Nanobody variants against bacterial DndE

How does a binder fit a surface where oily and polar side chains lie close together? This site on DndE, a bacterial DNA sulfur modification protein, has helices bearing leucine, isoleucine and tryptophan, with histidine, lysine and arginine nearby. Covering it displaces water from both kinds of group, so shape and chemistry have to be weighed together.

Target sequence: MSIEHIKLSQKERENLIRLKRLTGIKNWNTLCRWAFCISLANPDKPRRSKIVSDSSLEMTWKVFGGKHHEIYTALLIHRCRQDGIELNDEKMMEQFRYHLKRGIDTLTMDREIKSIDGLHSRALEDEAT

Starting nanobody (VHH) sequence: QVQLQESGGGLVQAGGSLRLSCTTSGRTSGIILMSWFRQAPGEEREFVGAIFVAAGITYYADSVKGRFTISRDNAKNTFYLQMNSLKTEDTAVYYCAATRLSFDLSEPESYDYWGQGTQVTVSS

Co-folded model of the target and the binder:
């Protein structure tokens, strides 16, 4: 079972562009990994939605996961098992896309991402007394 | 703010075992990833292994895979590094680290919170 290729929606791309500007993070795959992990930390199942792949933003799974891409596959499989999802390539891709969308939405709505203090706290070790 | 404190370091013979502890305190909600790093004199901090908090899934550097195990005790707010079959090249200061942001699990810059470190010395 594997995901080999990811192609995002125009809305996802637009939100990721906004996140690049807010955070200074330059790489698409880094933002996508962050969004994915944020969604996995949410114990609620992600909502089903129509999967749209109409943007020029695409990458392979290996580009998405980087040098540790295997762990992101394991995380997705684990979460799908927790949620009672049938483990096949189609269902895995659907679940990945639901998590990715939820993660991106969560990050774009997070007030701490939109503040200078929030960004500095996350990017730099800033110990307030 | 999250506070991390390592303990359990010391001197051990090659082939031996040692267990490190990292106790977390403060605002721990939202932590996604907890990791161990190590630093030998004159070298950069090296990734040892990580645990994804929600899933309990672990990942290890190739140099320690099969010898080191990370586990967590949620009731004690503590995560552990069990080190078996220790080698002299495992000698280092060991640091625990945590983050609410998961950029790259093996890069020190991805971690928001760090402990002060604990010395592990493996003698031949």
């Amino acid at each position: 079972m594997s995901i080999e290729h990811i192609k995002l929606s125009q809305k996802e791309r637009e939100n990721l562009i906004r996140l690049k500007r807010l955070t200074g993070i330059k790489n698409w795959n880094t933002l996508c990994r962050w969004a994915f992990c944020i969604s996995l930390a949410n114990p609620d199942k992600p909502r089903r939605s129509k999967i749209v792949s109409d943007s020029s933003l695409e990458m392979t799974w290996k580009v998405f996961g980087g040098k540790h891409h295997e762990i992101y596959t394991a995380l997705l499989i684990h979460r799908c098992r927790q949620d009672g999802i049938e483990l096949n390539d189609e269902k895995m891709m659907e679940q990945f896309r639901y998590h990715l969308k939820r993660g991106i939405d969560t990050l774009t709505m997070d007030r701490e991402i939109k503040s200078i203090d929030g960004l500095h706290s996350r990017a730099l070790e800033d110990e307030a007394t | 703010q999250v506070q991390l404190q390592e303990s359990g370091g010391g001197l051990v013979q090659a082939g031996g075992s040692l267990r490190l502890s990292c106790t977390t305190s403060g605002r721990t909600s939202g932590i996604i990833l907890m990791s161990w790093f190590r630093q030998a004199p004159g070298e950069e901090r090296e990734f040892v292994g990580a645990i994804f908090v929600a899933a309990g899934i672990t990942y290890y550097a190739d140099s320690v895979k099969g010898r080191f195990t990370i586990s967590r005790d949620n009731a004690k707010n503590t995560f552990y590094l069990q080190m078996n079959s220790l080698k002299t090249e495992d000698t280092a200061v060991y640091y625990c680290a945590a983050t609410r942001l998961s950029f790259d699990l093996s890069e020190p810059e991805s971690y928001d919170y760090w402990g002060q470190g604990t010395q592990v010395t493996v003698s031949s």

Every structure and binding verdict here comes from computation, and none from experiment. Numbering runs sequentially along each chain and follows no antibody scheme. Each mutant is compared with the template, the best design up to that point, and CDR1, CDR2 and CDR3 are the nanobody's binding loops.

1. Problem: Binder Arg100, in CDR3, only grazes target Trp34. What does Arg100Leu do to affinity? Solution: It reduces predicted affinity, and the template stays. The mutant has no reliable pose, and so slight an original contact does not explain the loss.

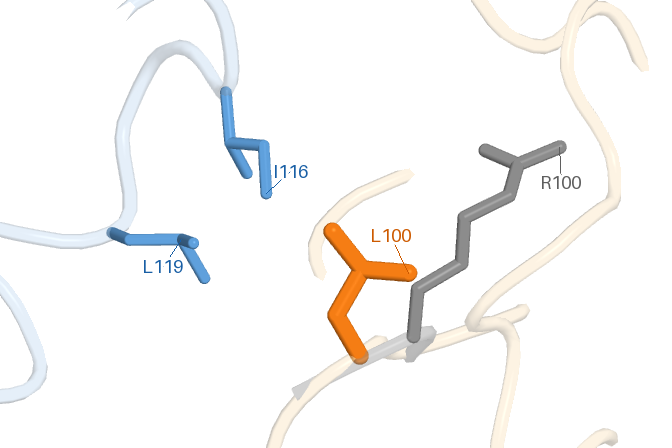
Arg100Leu near target Ile116 and Leu119, with the old side chain in gray, the new one in orange and target residues in blue. The close-ups each come from a single predicted structure, whose polar contacts are dashed; some don't hold up in repeat predictions, and the text doesn't count them.

2. Problem: Binder Ile57, in CDR2, rests against Leu75 and His78 on a target helix. If Ile57Arg were made, would the nanobody lose grip? Solution: Yes, its grip is expected to loosen greatly, and the swap is dropped. No dependable bound arrangement emerges. Arginine probably brings too much length and charge to a spot that suits a compact, nonpolar side chain.

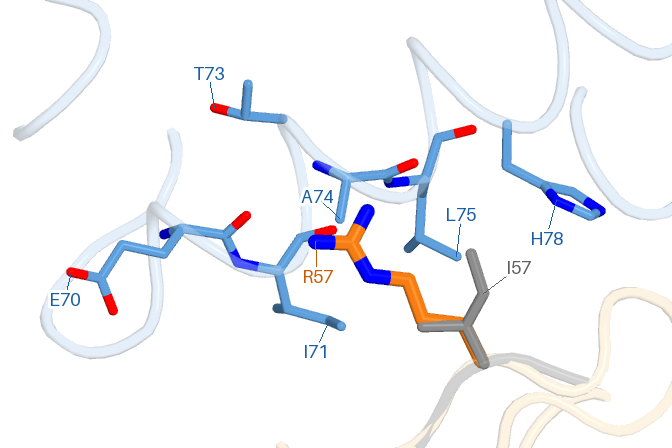
Ile57Arg laid onto the template's pose, near target Ile71, Ala74, Leu75 and His78.

3. Problem: Binder Tyr59, in CDR2, hydrogen-bonds to target His68 and lies against both that residue and Ile71. Does Tyr59Gln enhance binding? Solution: No, it reduces modelled binding, so tyrosine remains. The mutant's placement is uncertain. Glutamine can also form hydrogen bonds, which suggests that the ring's broad face, or the reach it gives the hydroxyl, matters here.

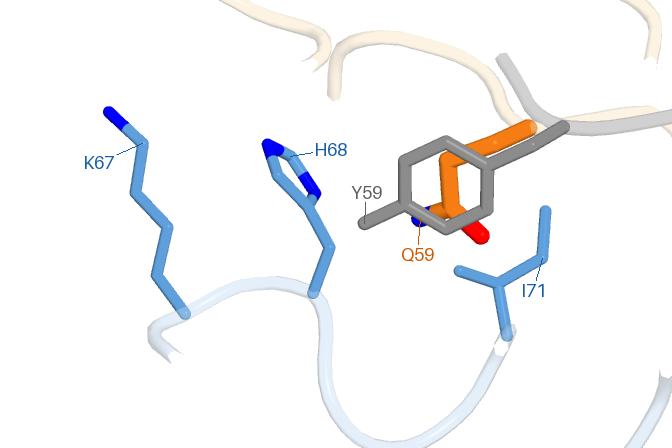
Tyr59Gln with target Lys67, His68 and Ile71.

4. Problem: Binder Phe52, in CDR2, covers target Ile71 and Leu75. Is Phe52Leu one to keep or toss? Solution: Toss, since predicted binding worsens sharply. No new contacts can be assigned with confidence. Leucine is still hydrophobic, so the likely loss is the size and flat shape with which phenylalanine spans neighbouring turns of the helix.

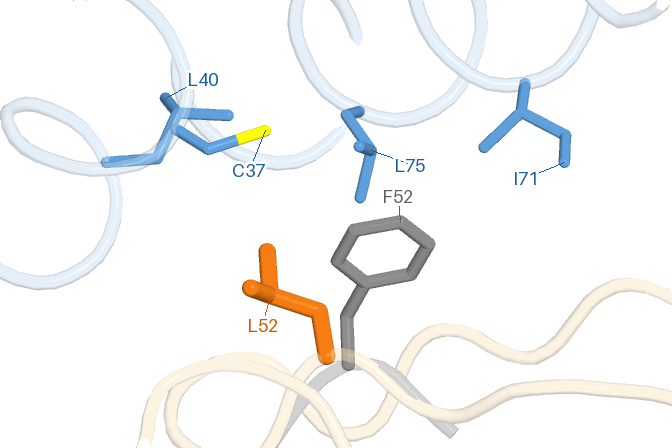
Phe52Leu with target Cys37, Leu40, Ile71 and Leu75.

5. Problem: Phe52Ile replaces the same binder ring, over target Ile71 and Leu75, with a side chain that branches near the backbone. Is it affinity-enhancing, affinity-reducing or neutral? Solution: It is computed to be affinity-reducing, and phenylalanine stays. The pose is again unresolved. The penalty is milder than with leucine, but both results point to a need for the larger aromatic surface.

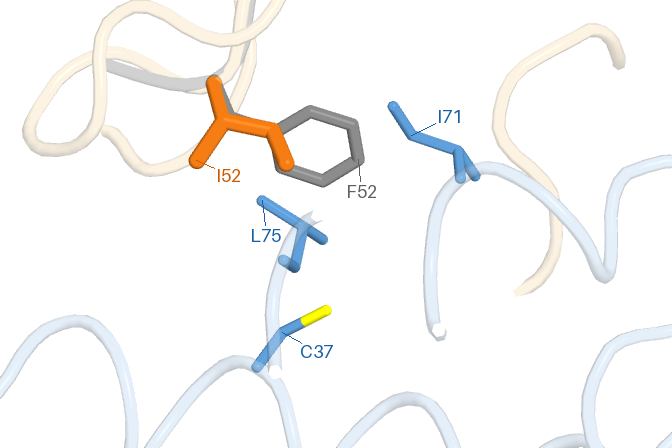
Phe52Ile laid onto the template's pose, with target Cys37, Ile71 and Leu75.

6. Problem: Binder Leu105, in CDR3, leans on His68 in a target loop. Would Leu105Phe disrupt binding? Solution: No, predicted binding looks about the same, and the template keeps leucine. The ring touches target His68 and also reaches Ile71. There seems to be room for a larger hydrophobic group, though the added contact brings no clear benefit.

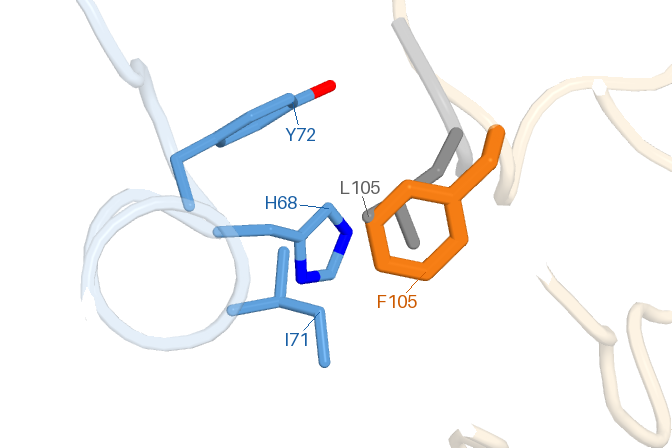
Leu105Phe with target His68, Ile71 and Tyr72.

7. Problem: Ile57Leu moves a branch in the binder side chain that meets target Leu75 and His78. What does that do to affinity? Solution: Predicted affinity falls, so isoleucine is retained. The mutant yields no trustworthy pose. Since the two residues share their size and oily character, the fit against this helix probably depends on shape as well.

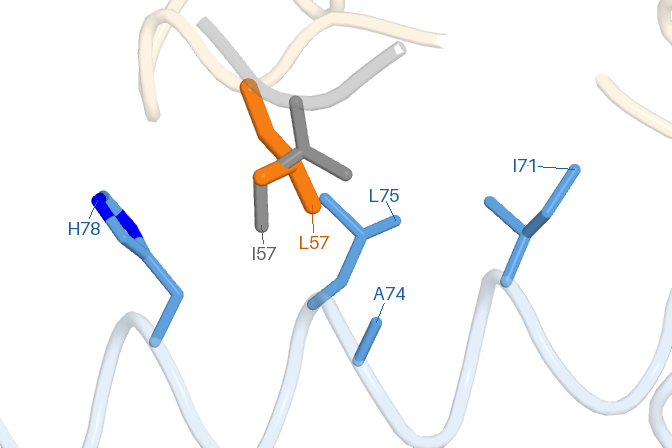
Ile57Leu with target Ile71, Ala74, Leu75 and His78.

8. Problem: Leu105Thr puts a smaller, more polar residue where the binder's leucine touches target His68. Would this mutant lose grip? Solution: Yes, its modelled grip loosens greatly, and the swap is set aside. Its contacts cannot be placed reliably. With phenylalanine tolerated and threonine not, the position appears to need a sizeable nonpolar side chain.

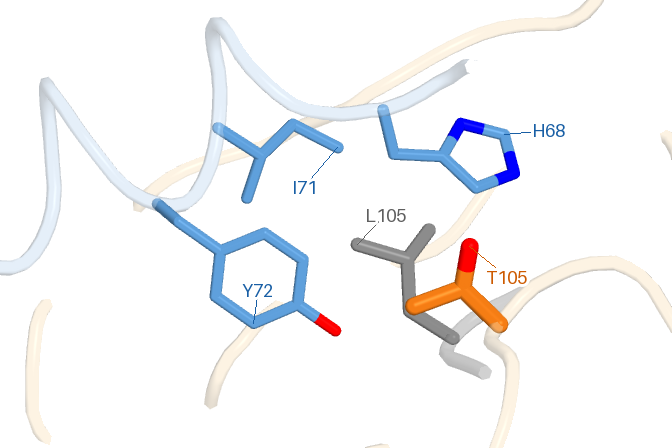
Leu105Thr with target His68, Ile71 and Tyr72.

9. Problem: Binder Ser106, in CDR3, sits against target His68 and hydrogen-bonds to it. Does Ser106Leu enhance binding? Solution: No, predicted binding is much reduced, and serine stays. The bound geometry is left in doubt. Leucine has no hydroxyl to offer the histidine, and its bulk may also crowd the target loop.

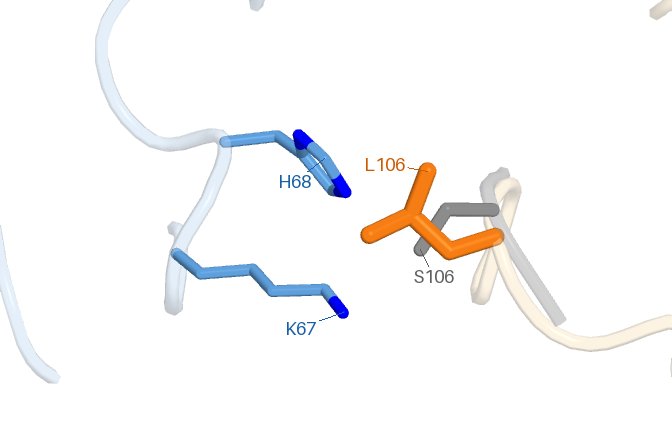
Ser106Leu laid onto the template's pose, beside target Lys67 and His68.

10. Problem: Binder Ala54, in CDR2, touches Ala41 on a target helix. Keep or toss Ala54Phe? Solution: Keep, since predicted binding improves greatly, and this mutant becomes the template. The ring holds on to target Ala41 and extends to Cys37, Leu40 and Leu75. It probably fills a hydrophobic hollow that alanine's methyl group leaves largely empty.

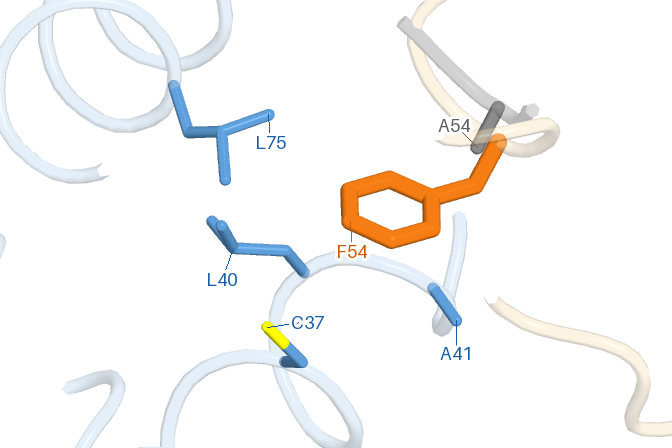
Ala54Phe with target Cys37, Leu40, Ala41 and Leu75.

11. Problem: In the new template, binder Ser106 still hydrogen-bonds to target His68. Does Ser106Arg count as affinity-enhancing, affinity-reducing or neutral? Solution: It is predicted to be strongly affinity-reducing and is not carried forward. No convincing pose is found. Arginine's charge may be unwelcome beside target Lys67, but leucine also fares badly, so the simpler inference is that this spot favors a small hydrogen-bonding residue.

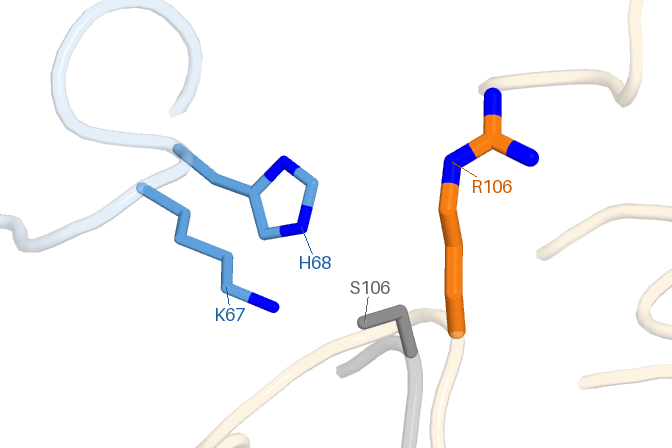
Ser106Arg with target Lys67 and His68.

12. Problem: Binder Phe103, in CDR3, now contacts target Ile25, Thr30, Arg122 and Asp126, and makes a backbone hydrogen bond to Arg33. Would Phe103Leu disrupt binding? Solution: No, computed binding looks undisturbed, and the template is unchanged. Leucine keeps target Thr30 and the bond to Arg33 but gives up the rest, while binder Asp104 loses a hydrogen bond to target His68. The backbone bond, which needs no ring, may matter more than those lost contacts.

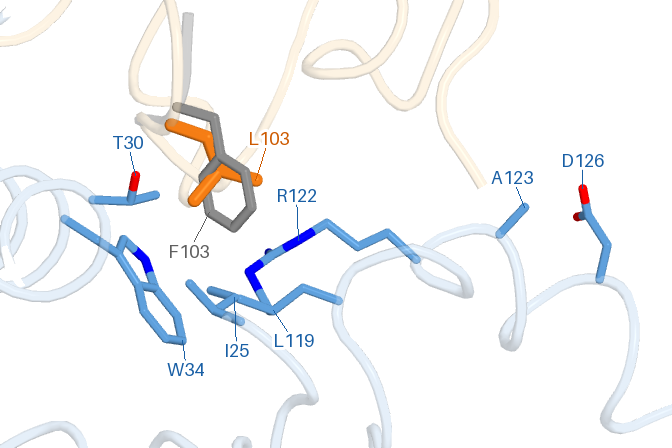
Phe103Leu with target Ile25, Thr30, Trp34, Arg122 and Asp126.

13. Problem: Binder Phe54 nestles among target Cys37, Leu40, Ala41 and Leu75. What does Phe54Arg do to affinity? Solution: It greatly reduces predicted affinity, so phenylalanine remains. Arginine touches only target Ala41 and Pro43. Elsewhere, binder Phe103 gains contact with target Trp34, but binder Ile32 leaves target Cys37, and binder Ser102 and Asp104 lose their hydrogen bonds to target Tyr72 and His68, respectively. The charged side chain seems to avoid the oily hollow and unsettle the wider interface.

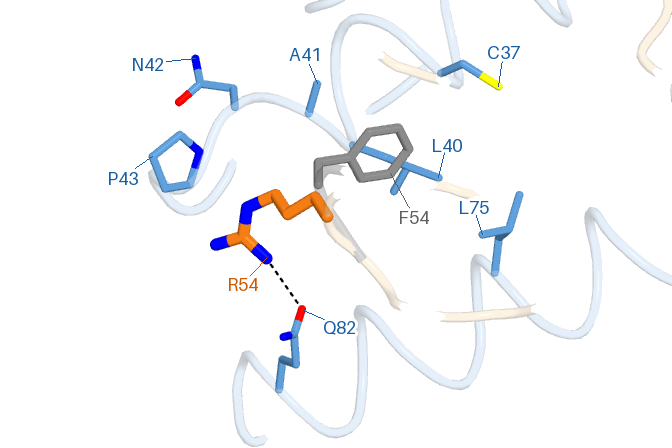
Phe54Arg with target Cys37, Leu40, Ala41, Pro43 and Leu75.

14. Problem: Binder Leu101, in CDR3, lies against target Trp34, Leu119 and Arg122. If Leu101Arg were made, would the nanobody lose grip? Solution: No, its grip is expected to tighten, and this mutant becomes the template. The pose shifts, with arginine keeping only target Trp34. Binder Phe103 now meets that tryptophan too, while binder Asp104 loses its hydrogen bond to target His68. Arginine's flat, charged tip can pair well with an aromatic ring, which may help, although the gain could also come from the shifted pose.

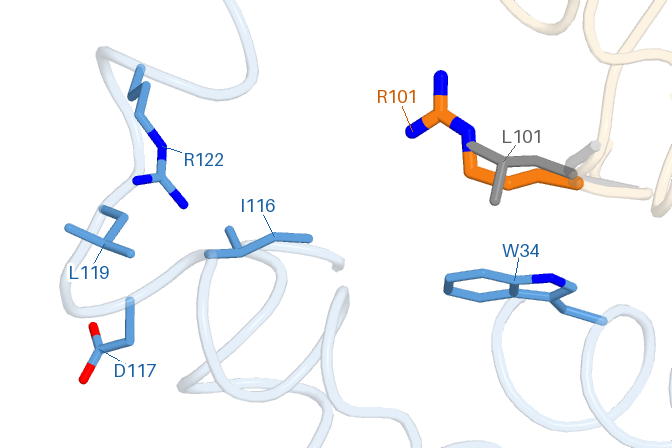
Leu101Arg with target Trp34, Asp117, Leu119 and Arg122.

15. Problem: Phe54Glu puts an acid in place of the binder ring that contacts target Cys37, Leu40, Ala41 and Leu75. Does it enhance binding? Solution: No, modelled binding drops steeply, and the swap is discarded. The mutant has no well-defined placement. Charges of both signs fare badly here, probably because this nonpolar patch cannot repay the cost of stripping water from them.

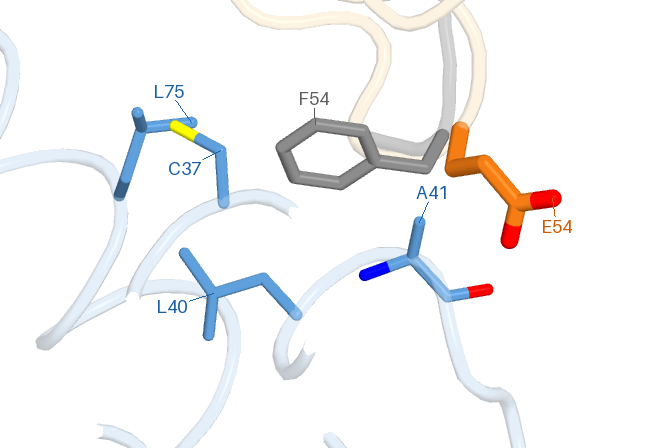
Phe54Glu laid onto the template's pose, with target Cys37, Leu40, Ala41 and Leu75.

16. Problem: Binder Phe103 currently touches target Ile25, Thr30 and Trp34, with its backbone bonded to Arg33. Keep or toss Phe103Met? Solution: Either would do, as predicted binding is essentially unaffected, and the template stays as it is. Methionine preserves all of these contacts except target Trp34. As with leucine, another hydrophobic side chain seems adequate while the backbone bond holds.

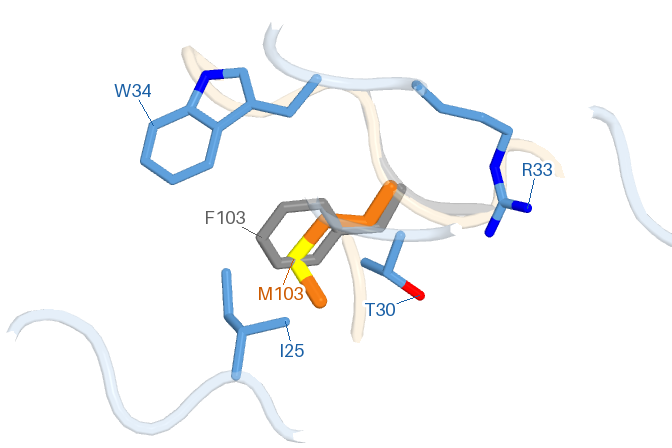
Phe103Met with target Ile25, Thr30, Arg33 and Trp34.

17. Problem: Binder Ser102, in CDR3, abuts target Cys37. Is Ser102Leu affinity-enhancing, affinity-reducing or neutral? Solution: It is computed to be strongly affinity-reducing and is not adopted. There is no firm pose to inspect. The loop may run too close to the target helix here to admit a long, branched side chain.

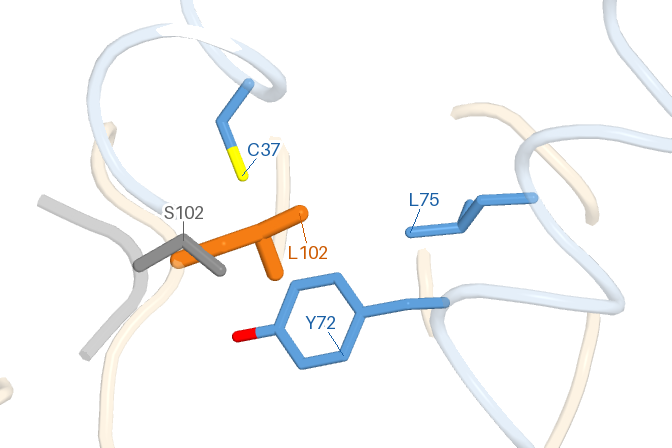
Ser102Leu with target Cys37, Tyr72 and Leu75.

18. Problem: Binder Ser29, in CDR1, has no consistent target contact. Binder Ser102 touches target Cys37, and binder Phe103 meets target Ile25, Thr30 and Trp34 while its backbone bonds to Arg33. Would Ser29Glu/Ser102Pro/Phe103Leu disrupt binding? Solution: No, it enhances predicted binding, and all three swaps enter the template. Binder Glu29 finds no lasting partner, Pro102 and Leu103 keep their predecessors' contacts, and Phe54 loses touch with target Cys37. Compact proline may stiffen the loop without projecting as far as leucine does at that position. Still, the contacts do not explain the gain, and no single swap can take the credit: only Phe103Leu has been tried alone, with a neutral result on an earlier template.

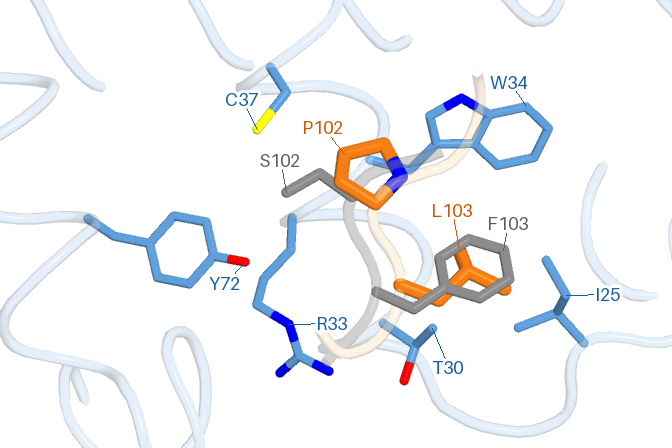
Ser102Pro/Phe103Leu with target Ile25, Thr30, Arg33, Trp34, Cys37 and Tyr72.

The best design overall carries Ser29Glu/Ala54Phe/Leu101Arg/Ser102Pro/Phe103Leu. It is predicted to bind far better than the starting nanobody, and its interface is modelled with confidence.

Final sequence: QVQLQESGGGLVQAGGSLRLSCTTSGRTEGIILMSWFRQAPGEEREFVGAIFVFAGITYYADSVKGRFTISRDNAKNTFYLQMNSLKTEDTAVYYCAATRRPLDLSEPESYDYWGQGTQVTVSS

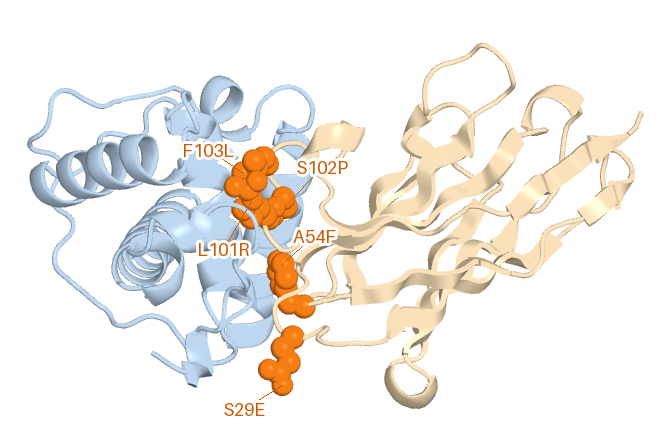
The whole final complex, with the target in pale blue, the binder in pale orange and the side chains that differ from the start as orange spheres.

Against DndE, the predictions favor a binder whose CDR2 covers the hydrophobic helical surface with well-fitted side chains. Binder Phe54, the largest single gain, lies over target Leu40, Ala41 and Leu75. Binder Phe52 spans target Cys37, Ile71 and Leu75, and binder Ile57 meets target Leu75 and His78. From CDR1, Ile32 adds contact with target Cys37 and Ile38, though no swap tests it.

At the target's Lys67 and His68 loop, the predictions favor a mix of packing and polar contacts: a tyrosine at binder position 59, a small hydrogen-bonding serine at 106, and leucine or phenylalanine at 105. Binder Glu107, also untested, forms a salt bridge with target Lys67. Around target Trp34 and Cys37, they favor arginine at binder positions 100 and 101 and a compact serine or proline at 102. Position 103 accepts phenylalanine, leucine or methionine, each keeping the backbone bond to target Arg33.

The changes to avoid, by these predictions, are charge at binder position 54, arginine at 57, bulky side chains at 102 or 106, a small polar residue at 105, and loss of the rings at 52 or 59. Even trading isoleucine for leucine at 57 carries a predicted cost, so this surface appears to ask for the matching shape as well as the matching chemistry.